# Tuning a minibinder against a DUF1249 protein

The starting design is a 92-residue helical minibinder that lays its third and fourth helices against a DUF1249 domain-containing protein from Xanthomonadales.

Target sequence: MSEILDRPTSVLPSRFGYLMGLYAENYARLARLFAPHRLEAGHYVSDPGDGIQVHMHVLERHRYTLELDLSYGFVDERTGLPTPSAQLRMYTDAKQAEAWHCEPGRHLWQVLGPFPEARTVMQHRLRMNSFLNRWLEYLAEQGHSIGTLQRIDEPPKVRYA

Starting binder: DELLEILDDVEELEGEITNDEARRLLRQLKAGKRRYRRLVDSGADDDDIDDAKITIHFLFQEFVFTVNSYEPDGVVDRLRKLWLRHTRYMMR

Folding the sequences together gives this model.
């Protein structure tokens, strides 16, 4: 990210413009991939055949937002959390999808404390949402789609390796 | 200033916010608004103003999510309109 150009301001999008573009593109990619905004809350698995299964958990649905998790279904032995994974919020009226956590463990809520270093928070968000953007494209390339997605009646069993 | 207008309208919901975390976020958002206003009024550097906008954005985003999770639909519907205005403003 820092090695992408620092161009004169006449050609640079604002940091916000770039981030909002990532949110919009991630929404479009996620909507095309699995259309989670049309799904009931619950557990889903996508299996494209010879590839790695993707787990999707639609946690909460509200009128204009939903929260969901994506993971490869691997659990980190040390933390007990899915790795790799992404915790996502979709804003269905704004047509934006945000990755707010992409690794096991908690993001420190201290980032949201009084006047945290804004540039550090921005850079972190850009990295997470750029990762999500590439990951969604990769999932589509591996054959994941609405056609490979199945609802599971029970949560996946937690397995610690 | 459109961001200030949006935030003023958000503050009008304060009496309808019941969840403790949402109230905490609203207090932080109000503080962020005051800081942003002071920076604009004093003619502060563009980078400082942008940093204040970034802080407001993330607080507002978390506030929207929290209200959507815990508050009645009437409050949620009113807040979503403000969120849509905010996202359009930030895209410019």
């Amino acid at each position: 990210m820092s090695e992408i150009l620092d161009r004169p301001t006449s050609v640079l999008p604002s940091r916000f413009g770039y981030l909002m573009g990532l949110y919009a593109e991630n929404y479009a990619r996620l909507a095309r991939l699995f259309a989670p905004h049309r799904l009931e809350a619950g557990h889903y698995v996508s299996d494209p055949g010879d590839g790695i299964q993707v787990h999707m958990h639609v946690l909460e649905r509200h009128r204009y937002t939903l929260e969901l998790d994506l993971s490869y279904g691997f659990v980190d032995e040390r933390t007990g959390l899915p790795t790799p994974s992404a915790q996502l919020r979709m804003y269905t009226d704004a047509k934006q999808a945000e990755a707010w956590h992409c690794e096991p463990g908690r993001h420190l809520w201290q980032v949201l404390g009084p006047f945290p270093e804004a540039r550090t928070v921005m850079q972190h968000r850009l990295r997470m949402n750029s990762f999500l953007n590439r990951w969604l494209e990769y999932l589509a390339e591996q054959g994941h789609s609405i056609g490979t997605l199945q609802r599971i009646d029970e949560p996946p069993k937690v397995r610690y390796a | 200033d459109e961001l200030l207008e949006i935030l003023d309208d958000v503050e009008e919901l304060e009496g309808e916010i019941t969840n403790d975390e949402a109230r905490r976020l609203l207090r932080q958002l109000k503080a962020g608004k005051r800081r942003y206003r002071r920076l604009v009024d004093s003619g502060a550097d563009d980078d400082d103003i942008d940093d204040a906008k970034i802080t407001i954005h993330f607080l507002f985003q978390e506030f929207v999510f929290t209200v959507n999770s815990y508050e009645p639909d009437g409050v949620v519907d009113r807040l979503r309109k403000l969120w849509l205005r905010h996202t359009r403003y930030m895209m410019r």

Binder helix 3 supplies most of the interface. Its Ile54, His57 and Phe58 cover a largely hydrophobic patch on the target's helices, including Phe16, Leu19, Met20 and Met122. Further along, its Gln61, Glu62 and Phe65 meet the target's strands around Arg89 and Tyr91. Binder helix 4 runs past the target loops carrying Arg63, Tyr64 and Asp93.

All structures and binding effects here are computed and would need checking by experiment. Each trial is built on and compared with the parent, meaning the best design up to that point.

## 1. Gln61→Phe + Val76→Glu

With Gln61→Phe in helix 3 and Val76→Glu in helix 4, the modelled interaction gets weaker, so neither is kept. In the parent, Gln61 rests on target Tyr91 and hydrogen-bonds to Glu98 and Arg125, while binder Val76 lies against target Tyr64. Phenylalanine cannot form those hydrogen bonds, and glutamate puts a charge in place of a nonpolar contact. Either could hurt, but the variant cannot be placed reliably on the target, so its contacts are unknown.

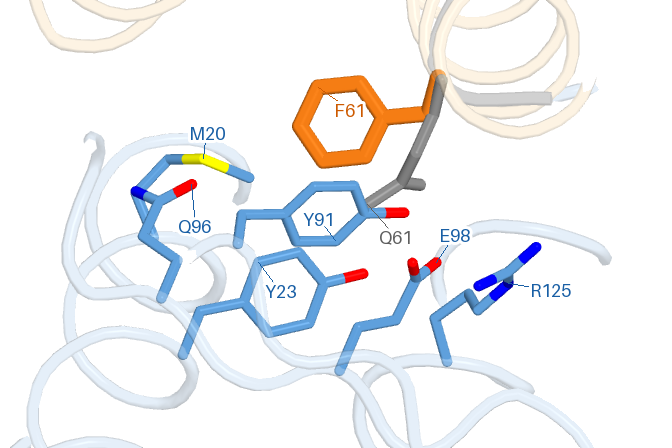
Gln61→Phe, with the old side chain gray, the new one orange, and target residues including Tyr91, Glu98 and Arg125 blue. These views use one predicted model apiece and draw its polar contacts as dashes; some don't hold up in repeat predictions, and the text doesn't count them.

## 2. Phe58→His + Met91→Ile

Combining Phe58→His in helix 3 with Met91→Ile in helix 4 leaves predicted binding about level, and the parent stays. Histidine gives up the phenyl ring's contacts with target Leu19, Val121 and Met122, but keeps Arg125 and hydrogen-bonds to Tyr23. The binder's Ile91 loses the methionine's contact with target Met20. The new polar bond may offset some lost packing, though the two mutations cannot be judged separately.

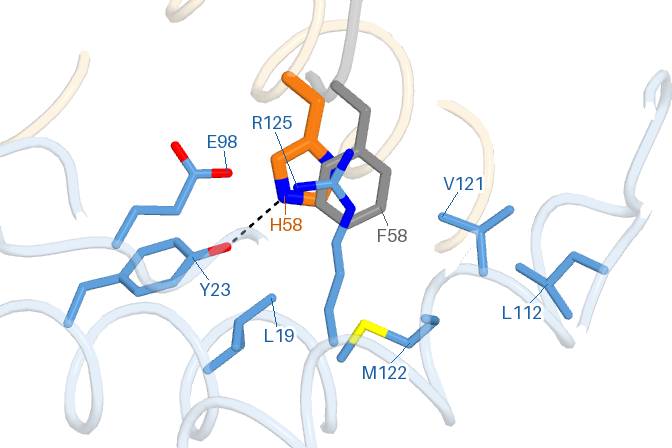
Phe58→His among target Leu19, Tyr23, Val121, Met122 and Arg125.

## 3. Val64→Tyr

Val64→Tyr, in helix 3, outperforms the parent in silico and is carried forward. Valine only grazes target Tyr91, whereas the longer tyrosine settles against it and hydrogen-bonds to target Asp93. A ring with a polar tip seems well matched to this aromatic surface bordered by an acid. Nearby, binder Asn68 gains a hydrogen bond to the backbone of the target's own Tyr64.

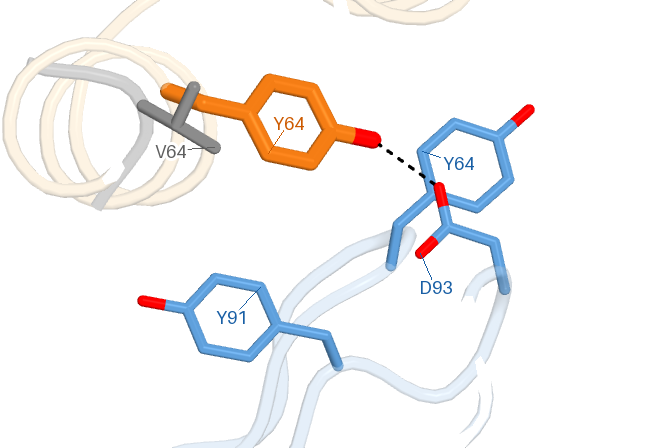
Binder Val64→Tyr beside target Tyr64, Tyr91 and Asp93.

## 4. Ser69→Lys

The modelled interaction gets stronger with Ser69→Lys in helix 3, and this variant becomes the parent. Serine touches target His62. Lysine preserves that contact and also forms a salt bridge with Glu60 on a target strand. The likely advantage is reach: its hydrocarbon stem can lie along the histidine while its positive end finds a carboxylate.

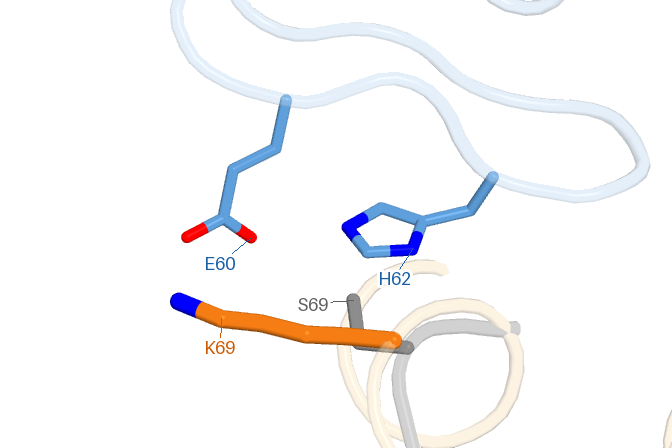
Ser69→Lys with target Glu60 and His62.

## 5. Asp73→Glu

Asp73→Glu, in helix 4, makes no appreciable difference in silico and is not adopted. Both acids lie against target Arg63 and form a salt bridge with it. A flexible arginine on a loop can presumably accommodate either length, so the extra methylene adds little.

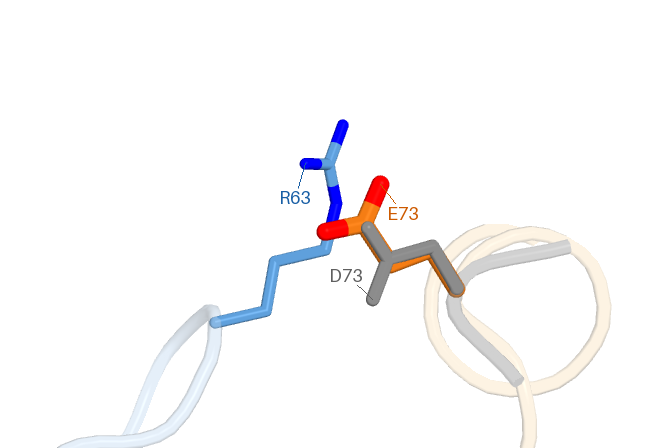
Asp73→Glu next to target Arg63.

## 6. Arg24→Thr

Predicted binding holds steady after Arg24→Thr in helix 2, and the parent is retained. Arginine merely brushes target Trp109, and threonine has no lasting contact with the target. Removing a charge probably matters little at such a peripheral position.

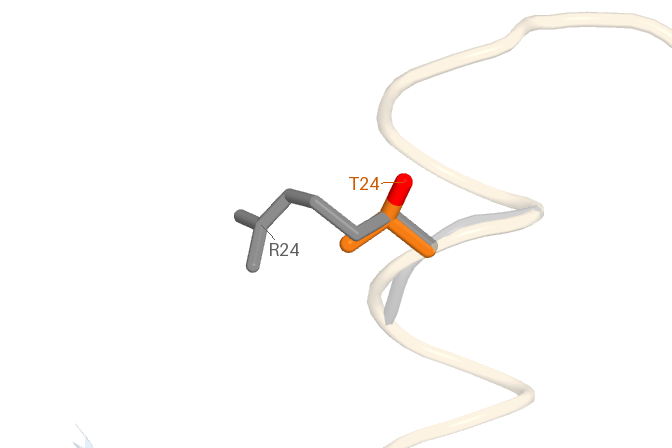
Arg24→Thr, with the old binder overlaid on the new pose and no target residue near enough to draw.

## 7. Asn68→Ser + Lys69→Thr

The helix 3 pair Asn68→Ser + Lys69→Thr underperforms by a wide margin in silico and is dropped. The parent's Asn68 hydrogen-bonds to the backbone of target Tyr64 and touches Thr65, while its Lys69 engages target Glu60 and His62. Both replacements are shorter and may fail to span these gaps, and threonine also lacks the charge. No dependable bound arrangement emerges, so this reasoning rests on the parent's contacts alone.

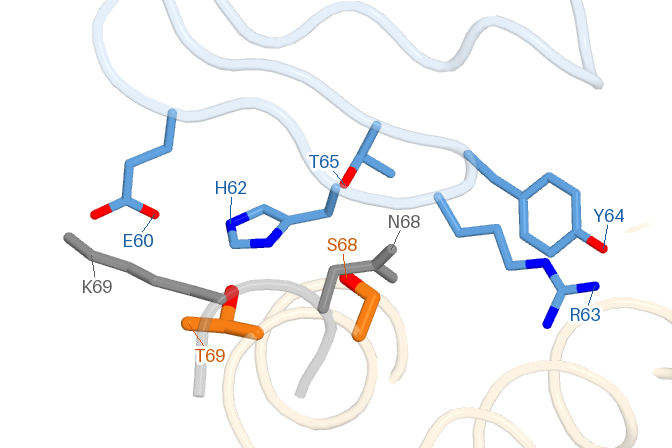
Asn68→Ser + Lys69→Thr near target Glu60, His62, Tyr64 and Thr65.

## 8. Lys69→Thr

On its own, Lys69→Thr makes the modelled interaction weaker, so lysine stays. Threonine still meets target His62 but has no salt bridge to Glu60, much like the original serine. This supports a role for lysine's charge and length. The loss is smaller than in trial 7, suggesting that Asn68→Ser does additional harm there.

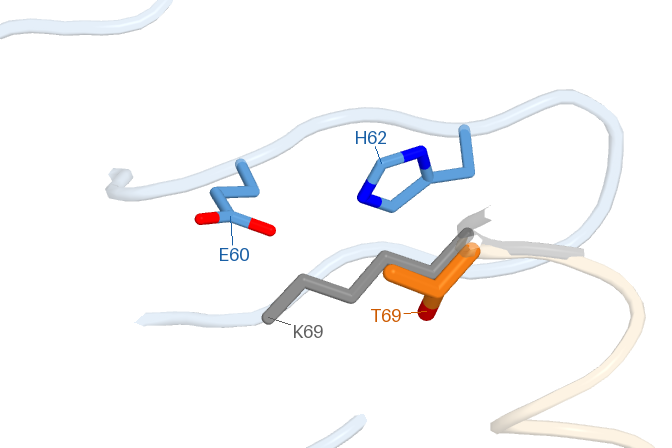
Lys69→Thr alongside target Glu60 and His62.

## 9. Arg80→Trp

Arg80→Trp, in helix 4, underperforms in silico and is set aside. Both side chains lie against target Tyr64 and Asp93, but arginine's salt bridge to Asp93 becomes a hydrogen bond from a neutral indole. Binder Leu84 also loses target Ala94. Although binder Lys69 picks up a salt bridge to target Glu67, the result suggests that a positive partner for Asp93 is worth more than aromatic bulk.

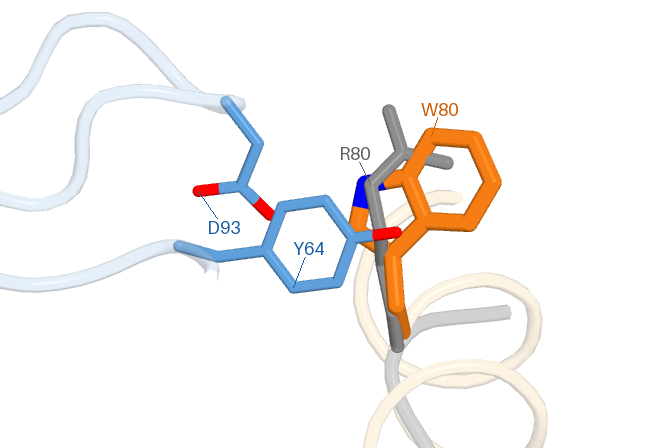
Arg80→Trp against target Tyr64 and Asp93.

## 10. Leu59→Glu

With Leu59→Glu in helix 3, the modelled interaction is essentially unchanged, and the parent keeps leucine. That leucine leans on target Trp109, whereas glutamate finds no consistent partner. This hydrophobic contact appears to contribute little, a reminder that a residue can touch the target without being important.

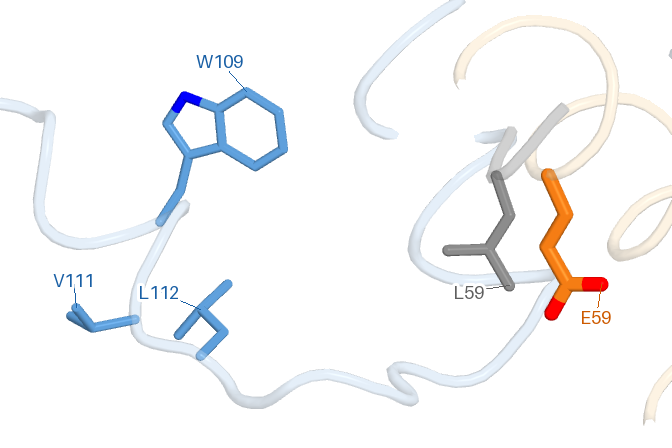
Leu59→Glu near target Trp109, Val111 and Leu112.

## 11. Ile54→Gln + Leu59→Phe

Ile54→Gln + Leu59→Phe, both in helix 3, roughly matches the parent in silico and is not carried forward. Glutamine retains isoleucine's contacts with target Phe16 and Met122 but loses Ala118, and phenylalanine takes over leucine's place on target Trp109. Binder Trp83 also gains contact with target Ala94. Much of the packing survives, which may explain why a neutral polar residue is tolerated in this combination.

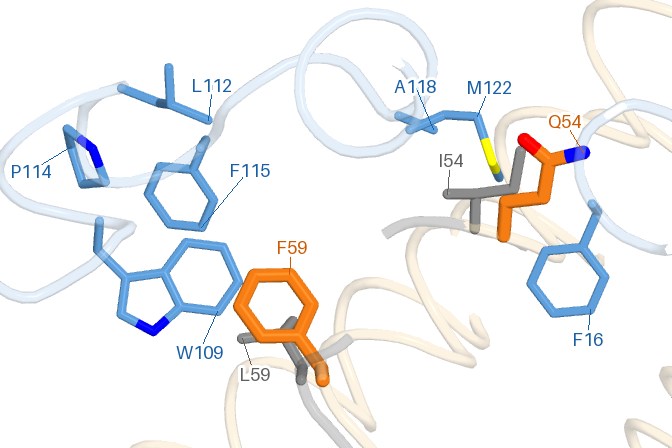
Ile54→Gln + Leu59→Phe with target Phe16, Trp109, Ala118 and Met122.

## 12. Glu21→Arg + Asp51→Glu

Together, Glu21→Arg in helix 2 and Asp51→Glu in helix 3 make the modelled interaction stronger, and both enter the parent. Position 21 has no persistent target contact in either form. At 51, aspartate touches target Ala118, while the longer glutamate also reaches Leu12 and hydrogen-bonds to the Ala118 backbone.

Elsewhere, binder Ile54 gains target Leu12, binder Phe65 gains target His62, and binder Lys69 forms a salt bridge with target Glu67. The visible changes are at the interface, but Glu21→Arg alters the binder's net charge, and neither mutation is tested alone.

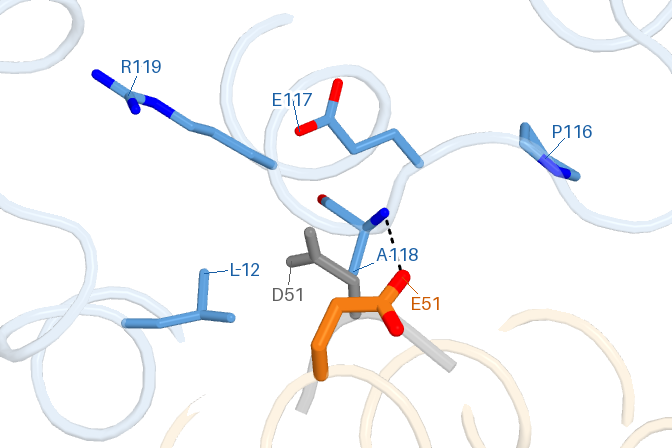
Asp51→Glu beside target Leu12, Glu117, Ala118 and Arg119.

## 13. Tyr64→Phe

The binder mutation Tyr64→Phe underperforms in silico, so tyrosine remains. Without the hydroxyl, the ring loses its hydrogen bond and contact with target Asp93, and sits against target Tyr64, Thr65 and Tyr91. Further away, binder Glu51 loses its packing against target Ala118 and comes near the like-charged Glu117. Since only the hydroxyl is removed, ring size alone seems insufficient to explain tyrosine's advantage.

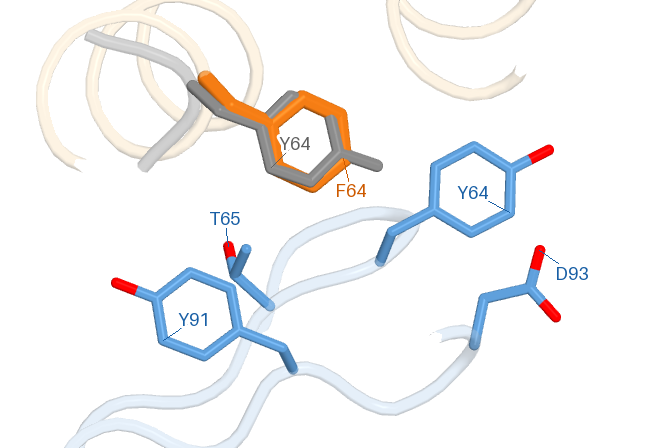
Binder Tyr64→Phe among target Tyr64, Thr65, Tyr91 and Asp93.

## 14. Ile54→Lys

After Ile54→Lys in helix 3, the modelled interaction gets weaker and the mutation is discarded. Isoleucine fits among target Leu12, Phe16, Ala118 and Met122, of which lysine keeps only Phe16 and Met122. Binder Asp50 also loses target Pro13. Glutamine keeps the same partners as lysine without an evident penalty in trial 11, so charge in a nonpolar patch may be the problem, although that trial has another parent and a second mutation.

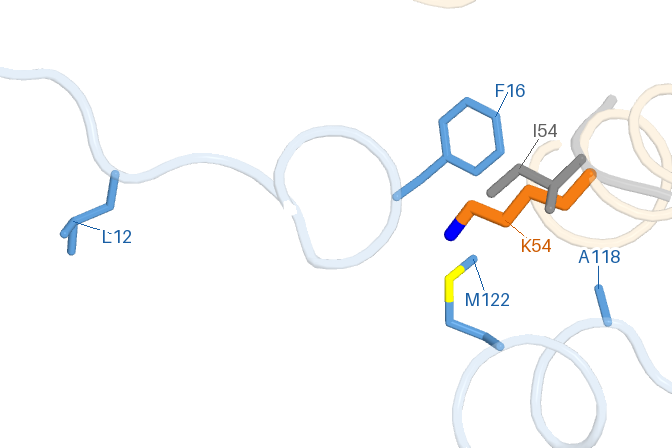
Ile54→Lys with target Leu12, Phe16, Ala118 and Met122.

## 15. Glu62→Tyr + Asp77→Tyr

Pairing Glu62→Tyr in helix 3 with Asp77→Tyr in helix 4 makes the modelled interaction much weaker, and neither is kept. Position 62 trades its salt bridge to target Arg89 for contacts with Trp109, Leu112 and Arg125, including a hydrogen bond to the last. Position 77 still touches target Arg63 and Tyr64, but its Arg63 salt bridge becomes a hydrogen bond and its hydrogen bond to Tyr64 disappears. The added aromatic surface apparently cannot replace the charge pairing.

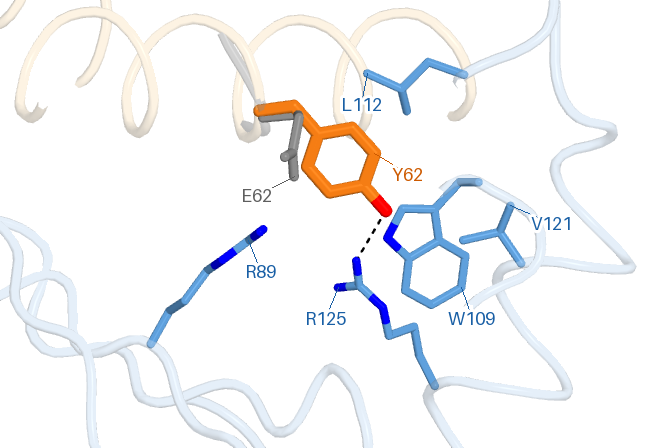
Glu62→Tyr near target Arg89, Trp109, Leu112 and Arg125.

## 16. Glu62→Phe

Glu62→Phe underperforms heavily in silico, leaving the parent in place. The ring rests against target Arg89 but cannot form glutamate's salt bridge, and binder Phe65 loses target His62. Changing position 62 alone is therefore enough for a large predicted loss, plausibly because the arginine is left beside a bulky group with no countercharge from it.

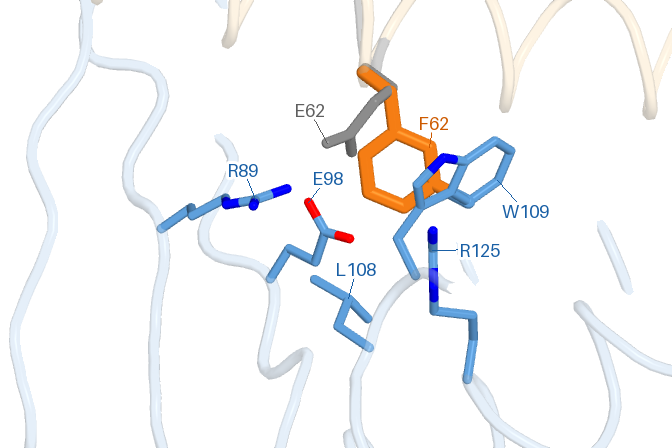
Glu62→Phe with target Arg89, Glu98, Trp109 and Arg125.

## 17. Glu62→Leu

The modelled interaction gets weaker with Glu62→Leu, and glutamate is retained. Leucine hardly reaches target Arg89, binder Gln61 loses its hydrogen bond to target Glu98, and binder Phe65 slips off target His62. Every replacement tried at 62 removes the salt bridge, making that the likely shared cost. The milder loss with leucine suggests that aromatic bulk carries a further penalty.

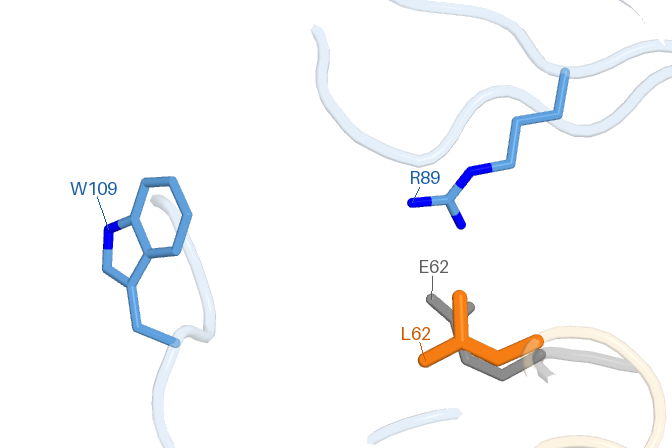
Glu62→Leu beside target Arg89 and Trp109.

## The best design and what the target favors

The best design is the trial 12 variant, carrying Glu21→Arg + Asp51→Glu + Val64→Tyr + Ser69→Lys. It far outperforms the start in silico, and its interface is predicted with confidence.

Final binder: DELLEILDDVEELEGEITNDRARRLLRQLKAGKRRYRRLVDSGADDDDIDEAKITIHFLFQEFYFTVNKYEPDGVVDRLRKLWLRHTRYMMR

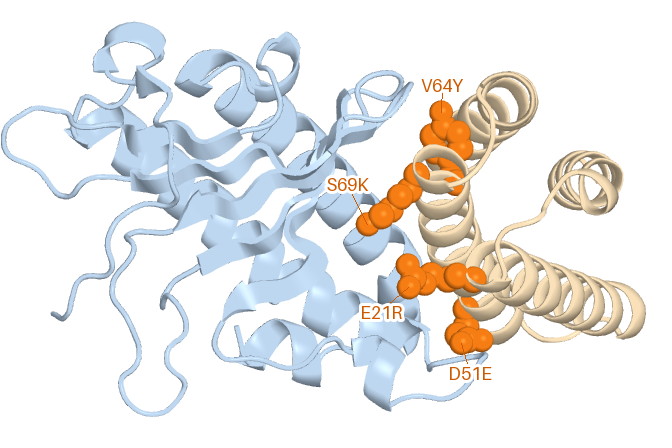
The final complex, with the target pale blue, the binder pale orange, and side chains that differ from the start as orange spheres.

The predictions favor a binder whose helix 3 matches the charged and polar groups on the target's strands and loops. The clearest preferences are glutamate at binder position 62 for target Arg89, tyrosine at 64 for target Tyr91 and Asp93, and lysine at 69 for target Glu60 or, in the final model, Glu67. Binder Asn68, which bonds to the target backbone, also looks worth keeping. On helix 4, the models prefer arginine to tryptophan at 80, opposite target Asp93. Acids at binder positions 73 and 77 pair with target Arg63, with either length acceptable at 73 and position 77 never changed alone.

Against the target's helices, the best model uses hydrophobic Ile54 and Phe58, though glutamine and histidine respectively are tolerated in double mutants. Binder Glu51 extends this patch, with a predicted benefit seen only together with Arg21. Binder positions 24 and 59 appear permissive.

The predictions argue against hydrophobic or aromatic residues at 62, lysine at 54, removing the hydroxyl at 64, and shortening 68 and 69. They favor added reach and surface where the existing salt bridges and hydrogen bonds stay intact.